# Mutating a nanobody against an XRE-family antidote protein

The target was an XRE-family plasmid maintenance system antidote protein from Paludibacter propionicigenes: METFANNIIPFSPTHSGEILRDEIEFINISQRKLATQMGVSYTALNEILNLKRSVSVEFALRVEAVLGLEAEMLMNMQSRYNIQIARTDKTSMQQINRIDSVI

The starting binder was a 117-residue nanobody: QVQLVESGGGLVQAGGSLRLSCAASGIISNFGILAWYRQDPGKQRALVARIFLVGLGDYDDSVKGRFTISRDNAKNTVHLQMNSLKPEDTAVYYCNAVRLFKREDYWGQGTQVTVSS

In silico complex, binder last:
């Protein structure tokens, strides 16, 4: 039996841009060429791949149209990431934890 | 569980044309990338052309303007039209289909293309 301390696979939330970056590397396509195929700016693609911008619905649909990565899967992954990051933010959690005590 | 079977290879004189075909045993409309690779003796397979679900073909510089990749999702086929063939185009050509995320990566058995001068 593995203990949590020795064998925890960290539940690091995955930004959907990480998946896309890994897949781009797997198929060896340049960011500029992919941006052209998707009809998006290089800057928009680059910011998502560097985790500086969340994947939007429109962007996810463009990925699906070109690469076949399901847009719903990307959006679900992005949502899980956003929620898990927010839960580790002490400021946000302090405000939320005080909802019943606010008067 | 997709099988890919290439056909259309053979012997052709320089300047001639061949049309390679790849028939899939399963539905290819879910594969984001369909491609043709070539292999020279003692070398790794090299990308010749690939096509995404939408958009233009993506070609190696050595074949641009001479080769055209196309996909027919209804017939579950991918093709490579090879025009103005040169002796250096001689190789075994492989069909490839990739579904991203699941990392499904299927290959055909290869078809020999031989271009004589």
């Amino acid at each position: 039996m593995e203990t949590f301390a020795n064998n925890i696979i960290p539940f690091s939330p995955t930004h959907s841009g990480e998946i896309l970056r890994d897949e781009i590397e797997f198929i060896n396509i340049s960011q500029r060429k992919l941006a052209t195929q998707m009809g998006v700016s290089y800057t928009a693609l680059n910011e998502i791949l560097n985790l500086k911008r969340s994947v939007s619905v429109e962007f996810a649909l463009r990925v699906e149209a070109v690469l076949g990565l399901e847009a719903e899967m990307l959006m679900n992954m992005q949502s899980r990431y956003n929620i898990q990051i927010a839960r580790t933010d002490k400021t946000s959690m302090q405000q939320i934890n005080r909802i019943d005590s606010v008067i | 569980q997709v099988q890919l079977v290439e056909s259309g290879g053979g012997l052709v004189q320089a300047g001639g044309s061949l049309r390679l075909s790849c028939a899939a045993s399963g539905i290819i409309s879910n594969f984001g990338i369909l491609a043709w690779y070539r292999q020279d003796p003692g070398k790794q397979r090299a990308l010749v052309a690939r096509i995404f679900l939408v958009g233009l073909g993506d070609y190696d510089d050595s074949v641009k303007g001479r080769f055209t990749i196309s996909r027919d999702n209804a017939k579950n086929t991918v093709h490579l039209q090879m025009n103005s063939l040169k002796p250096e185009d001689t190789a075994v050509y492989y069909c490839n289909a990739v579904r991203l995320f699941k990392r499904e990566d299927y290959w055909g058995q290869g078809t020999q293309v031989t271009v004589s001068s």

The site was mostly helical. One stretch of the target offered acidic D22 and E23 beside greasy I19, F26 and I27, followed by a loop with N28 and I29, then K33 and Q37. Another ran from E64 through the largely nonpolar A65, V66, L67, G68 and L69 to M73.

All structures and binding outcomes here are computed predictions, with no assay behind them. Numbering is sequential along each chain, not an antibody scheme. Every mutation is in the binder, and "the parent" means the best design up to that step.

## Step 1: L56F, D58Y, F101Y

Against the parent, L56F, D58Y and F101Y gave far weaker predicted binding. No reliable pose emerged. D58 had formed a salt bridge with target K33, which tyrosine cannot do, and F101 had rested on target I19, M73 and M77, where a hydroxyl may be unwelcome. L56 had only grazed target Q37.

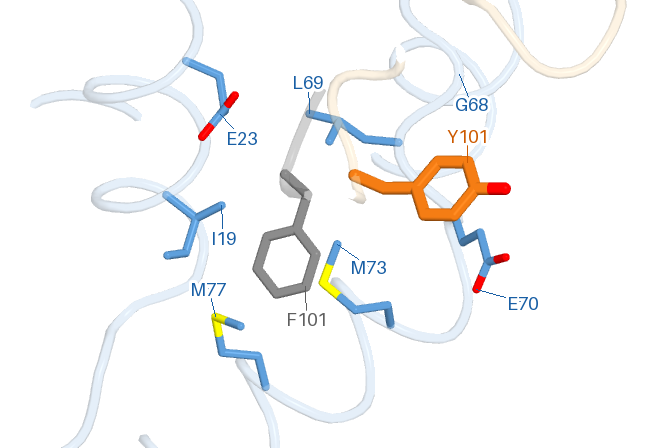
F101Y overlaid on the parent's pose near target I19, E23, M73 and M77, with the old side chain gray, the new one orange and target residues blue. Only one of the repeated predictions is pictured each time, with dashes for its possible hydrogen bonds; only those that persist from model to model count as bonds in the text.

## Step 2: G32N, F101L, R103K

With G32N, F101L and R103K, the binder was predicted to outperform the parent. Where glycine had hardly made contact, N32 hydrogen-bonded to the backbone of target L67. L101 kept the backbone hydrogen bond to target E23 and settled against L69 and M73, giving up I19 and M77. K103 extended arginine's salt bridge with target E23 to D22 as well.

These gains may have outweighed lost packing on target A65 and K33, though no single mutation can take the credit. All three were carried forward.

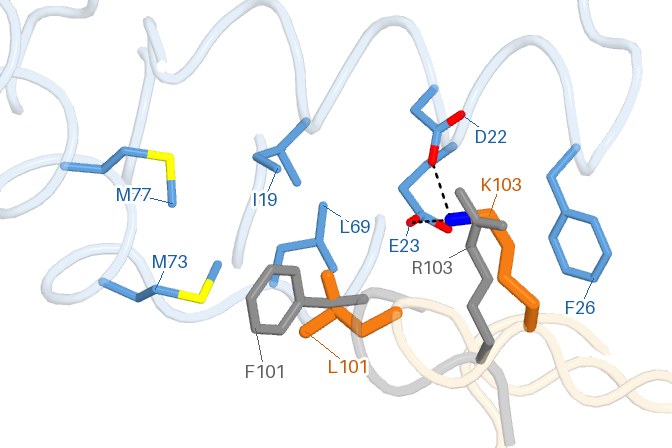
F101L and R103K beside target D22, E23, F26, L69 and M73.

## Step 3: L53F, V54N, G55D

The predicted interface after L53F, V54N and G55D was much worse than the parent's. L53 had shared a backbone hydrogen bond with target V66, V54 had leaned on target A65 and V66, and G55 had no lasting contact. The variant's placement was uncertain, perhaps because replacing glycine changed the shape of CDR2.

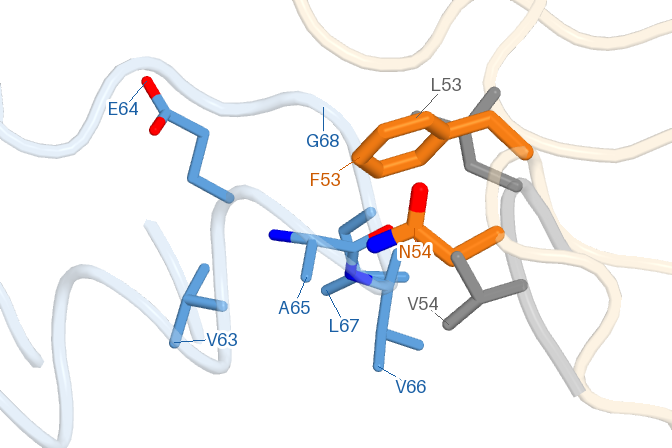
L53F and V54N overlaid on the parent's pose near target A65, V66 and L67.

## Step 4: L53F, V54N, D105M

Introducing L53F, V54N and D105M loosened predicted binding greatly. The binder docked differently, with F53 and N54 leaving target V66 to hydrogen-bond to D22. M105 held no stable contact, where aspartate had brushed target F26.

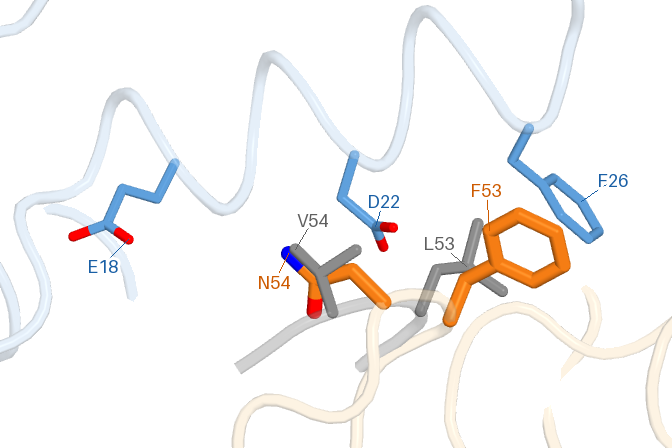
L53F and V54N near target E18, D22 and F26, with the parent overlaid on the new pose.

## Step 5: I28L, I33V, V54S

Predicted affinity fell sharply after I28L, I33V and V54S. No pose could be trusted. Binder I28 had no regular partner, but I33 had packed against target I27, and V54 against target A65 and V66. The smaller valine and serine may have left those surfaces poorly covered.

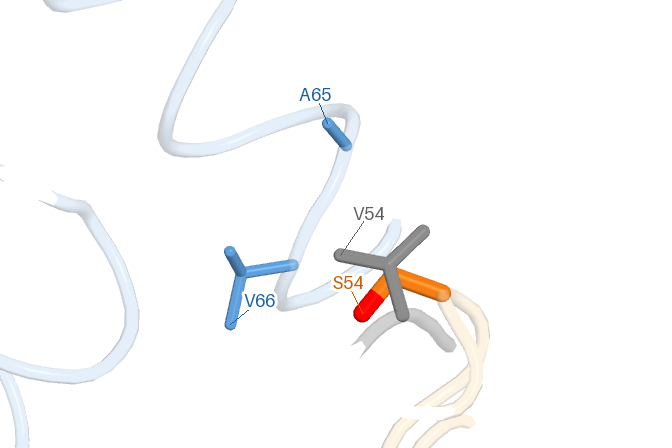
V54S overlaid on the parent's pose beside target A65 and V66.

## Step 6: V54F, D58W, V98W

The V54F, D58W and V98W variant was predicted to bind far worse. It had no convincing pose. D58W removed the charge paired with target K33, while V98W put a very large ring where valine had met target F26. F54 also added bulk beside target A65 and V66, so the cause could not be isolated.

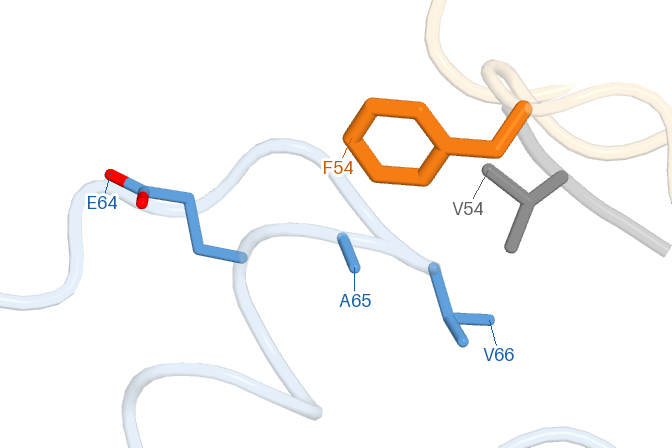
V54F overlaid on the parent's pose near target E64, A65 and V66.

## Step 7: R50W, G57S, K103M

R50W, G57S and K103M left predicted binding far weaker than the parent's. The pose was unresolved. R50 had hydrogen-bonded to the backbone of target I27 and N28, and K103 had paired with target D22 and E23. Losing both positive side chains probably mattered more than changing G57, which only skimmed target Q37.

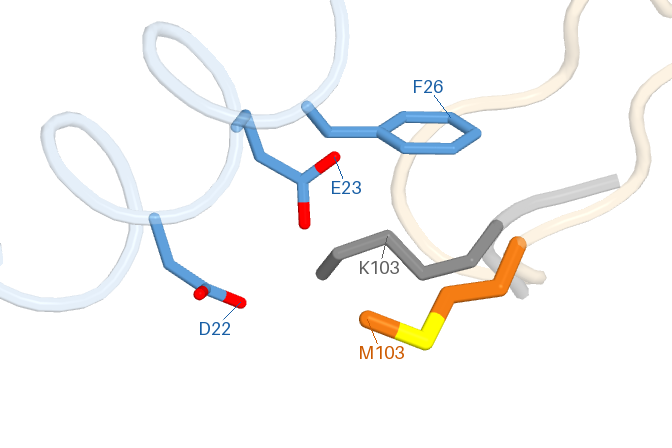
K103M overlaid on the parent's pose beside target D22, E23 and F26.

## Step 8: L53F, Y59P, R99F

Carrying L53F, Y59P and R99F, the binder badly underperformed the parent in the prediction. The pose shifted, taking F53 from target V66 to D22, E25 and F26, while position 59 stayed marginal. F99 gained packing on target F26, but N32 and R50 lost their hydrogen bonds to the target backbone at L67 and I27, apparently a poor trade.

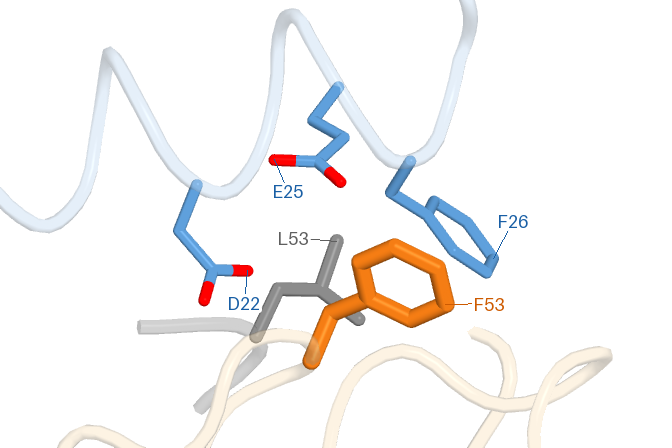
L53F near target D22, E25 and F26, with the parent overlaid on the new pose.

## Step 9: F52L, L53F, G55N

With F52L, L53F and G55N, the modelled interface was far poorer. The binder moved, none of the new residues kept a stable contact, and V54 came away from target A65 and V66. F52 had spanned target I29, Q37, V66 and L67, and leucine may be too small to join those separate stretches.

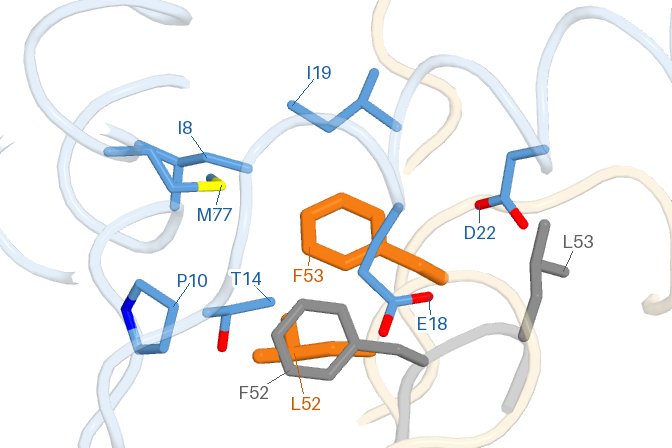
L53F and F52L near target E18, I19 and D22, with the parent overlaid on the new pose.

## Step 10: L53I, R99I, K103I

Putting in L53I, R99I and K103I made predicted binding much looser. No dependable pose appeared. R99 had contributed little contact, but isoleucine at 103 could not pair with target D22 and E23. At 53, its branch close to the main chain might have disturbed the hydrogen bond to target V66.

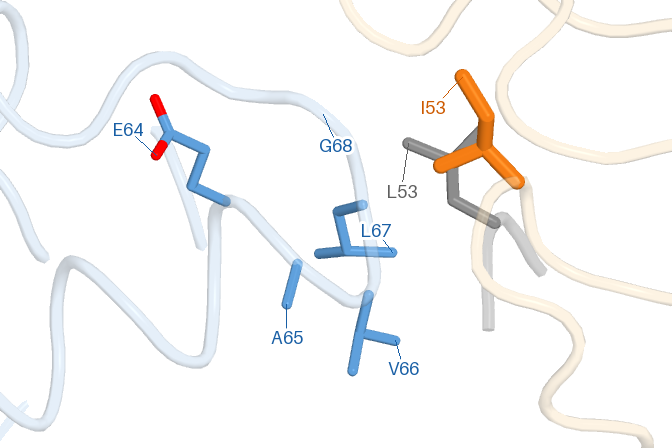
L53I overlaid on the parent's pose near target V66, L67 and G68.

## Step 11: R50K, L53I, L100M

Computed affinity dropped steeply following R50K, L53I and L100M. These conservative swaps left the pose in doubt. Lysine keeps the charge but lacks the broad hydrogen-bonding group R50 had offered the target backbone. Flexible methionine may also fit less snugly than L100 had among target E23, F26, L67 and L69, and L53I again altered the contact with target V66.

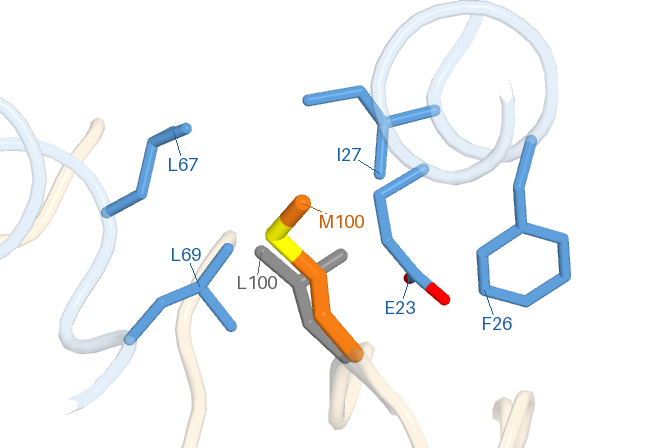
L100M among target E23, F26, I27, L67 and L69.

## Step 12: I33D, R50K, V54L

The I33D, R50K and V54L variant was expected to bind much worse. It could not be placed reliably. Aspartate put a charge where isoleucine had met the target's nonpolar I27, a likely penalty. R50K again removed the arginine, obscuring any effect of L54 beside target A65 and V66.

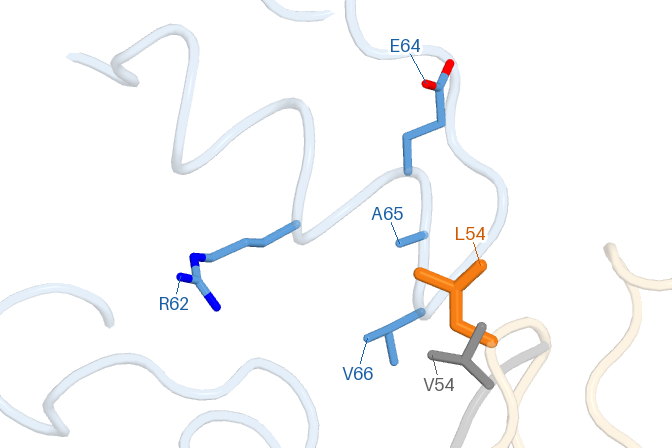
V54L overlaid on the parent's pose near target E64, A65 and V66.

## Step 13: V54F, G57P, D105M

Compared with the parent, V54F, G57P and D105M gave stronger predicted binding. F54 packed on target A65, though no longer on V66. P57 made a backbone hydrogen bond to target Q37, perhaps because proline's ring held the loop in a suitable shape. M105 lay against target F26, a more natural partner for methionine than for aspartate.

Elsewhere, L56 reached target V66 and D58 regained packing on K33, while F52 lost target I29 and Q37, and L53 lost its bond to V66. V54F and D105M had each appeared in a losing combination, so their value may depend on context. This variant became the parent.

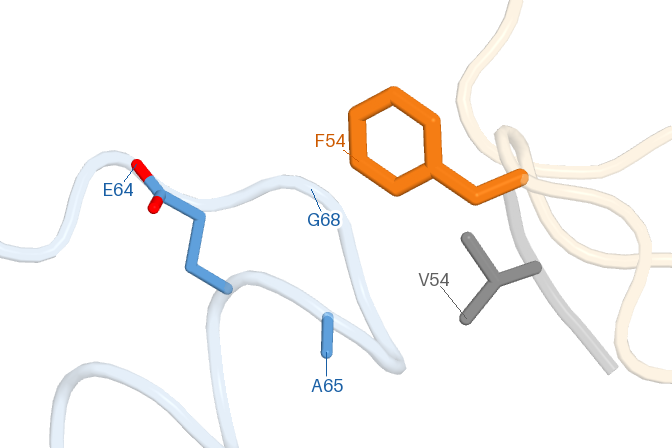
V54F near target E64, A65 and G68, with the previous parent overlaid on the new pose.

## Step 14: I33F, L101H, K103Y

The binder with I33F, L101H and K103Y was predicted to fall far short of the parent. No credible pose was found. Tyrosine gave up the salt bridges to target D22 and E23, histidine brought polarity to target L69 and M73, and phenylalanine may have crowded target I27.

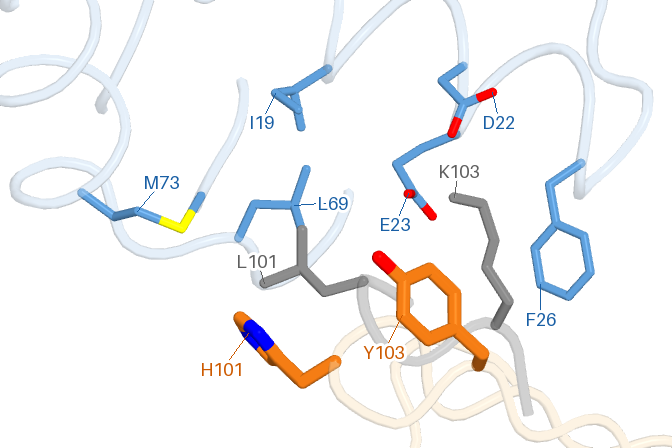
K103Y and L101H overlaid on the parent's pose near target D22, E23, L69 and M73.

## Step 15: I33L, L53F, F54N

After I33L, L53F and F54N, the predicted interface was much worse. The binder adopted another pose: position 33 moved from target I27 to I8, and F53 and N54 left the A65 to G68 stretch to hydrogen-bond to target D22. This echoed step 4.

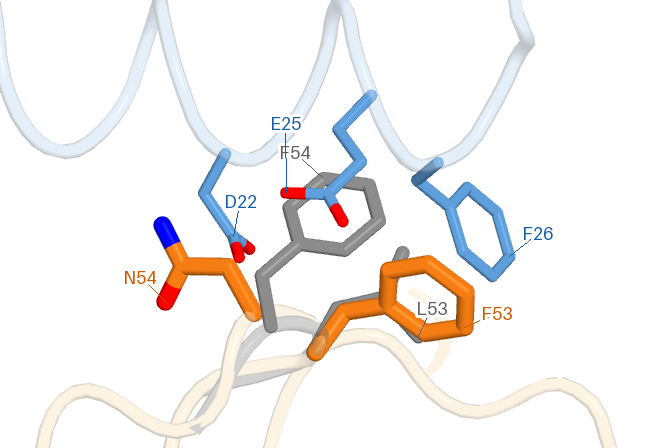
F54N and L53F near target D22, E25 and F26, with the parent overlaid on the new pose.

## Step 16: L56R, L101N, E104N

Bringing in L56R, L101N and E104N greatly weakened modelled binding. The pose remained uncertain. E104 had been peripheral, but L56 had covered target V66, and L101 had covered target L69 and M73. Charged or polar replacements probably suited those oily surfaces poorly.

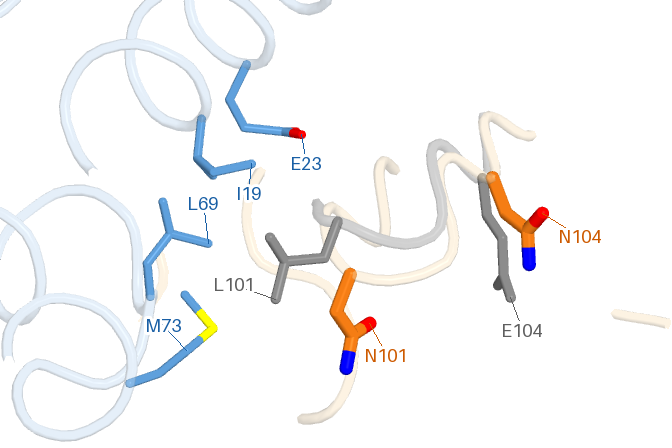
L101N and E104N overlaid on the parent's pose near target I19, E23, L69 and M73.

## Step 17: L53F, F54N, G55D

Predicted affinity rose after L53F, F54N and G55D. Where leucine had only brushed target G68, F53 packed on L67 and G68 and restored the backbone hydrogen bond to V66. N54 added a backbone-to-backbone bond with target A65 and packed on A65 and V66. F52 recovered target I29 and Q37, although L56 lost V66.

D55 had no lasting contact, so any contribution was probably through loop shape. The same three residues had fared badly in step 3, without P57 and M105, which suggests that one or both prepared the way. All three mutations were kept.

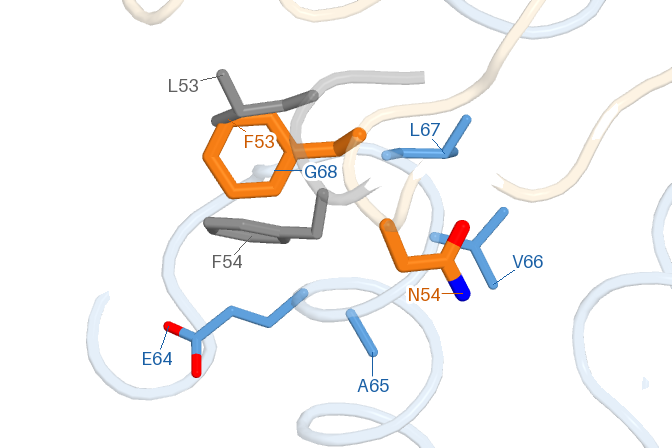
L53F and F54N beside target A65, V66, L67 and G68.

## Step 18: F52I, P57G, V98F

The F52I, P57G and V98F variant was predicted to bind far worse than the parent. It yielded no reliable pose. Isoleucine removed the ring spanning target I29, Q37, V66 and L67, glycine may have loosened the backbone bonded to target Q37, and F98 may have crowded target F26.

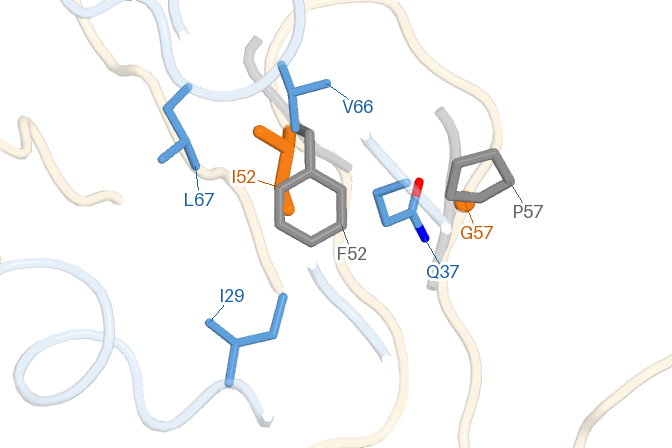
F52I and P57G overlaid on the parent's pose near target I29, Q37, V66 and L67.

## The final design

The best design came from step 17: QVQLVESGGGLVQAGGSLRLSCAASGIISNFNILAWYRQDPGKQRALVARIFFNDLPDYDDSVKGRFTISRDNAKNTVHLQMNSLKPEDTAVYYCNAVRLLKKEMYWGQGTQVTVSS

It carried G32N, L53F, V54N, G55D, G57P, F101L, R103K and D105M. Its interface was modelled with confidence, and its predicted binding was far better than the starting nanobody's.

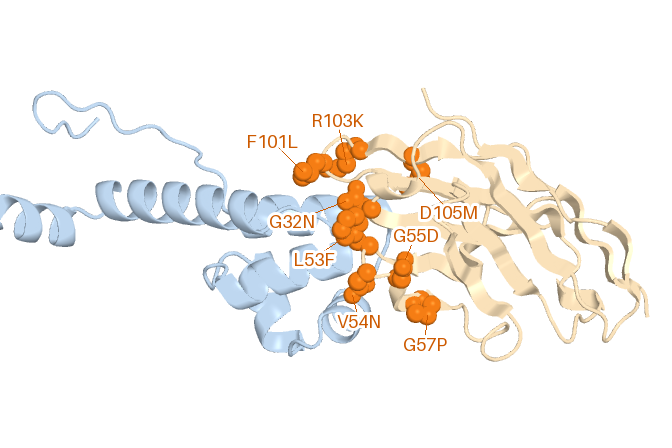
The final complex, with the target pale blue, the binder pale orange and side chains that differ from the start as orange spheres.

## What this target wants

The predictions favor a binder that hydrogen-bonds to the target's exposed backbone, with N32 reaching L67, R50 reaching I27, and F53 and N54 pairing main chain to main chain with V66 and A65. That CDR2 arrangement appeared only alongside D55, P57 and M105, so it is best treated as a package.

They also favor an aromatic ring at binder position 52 and moderate nonpolar side chains nearby: I33 on target I27, V98 and M105 on F26, and L100 and L101 over the L67, L69 and M73 patch. Charges should be complementary, with binder D58 facing K33 and a positive residue at 103 facing E23.

Because mutations came in groups, the warnings are inferences. The predictions argue against removing either charge, replacing R50 or F52, changing I33, putting large rings at 98, or making 101 polar.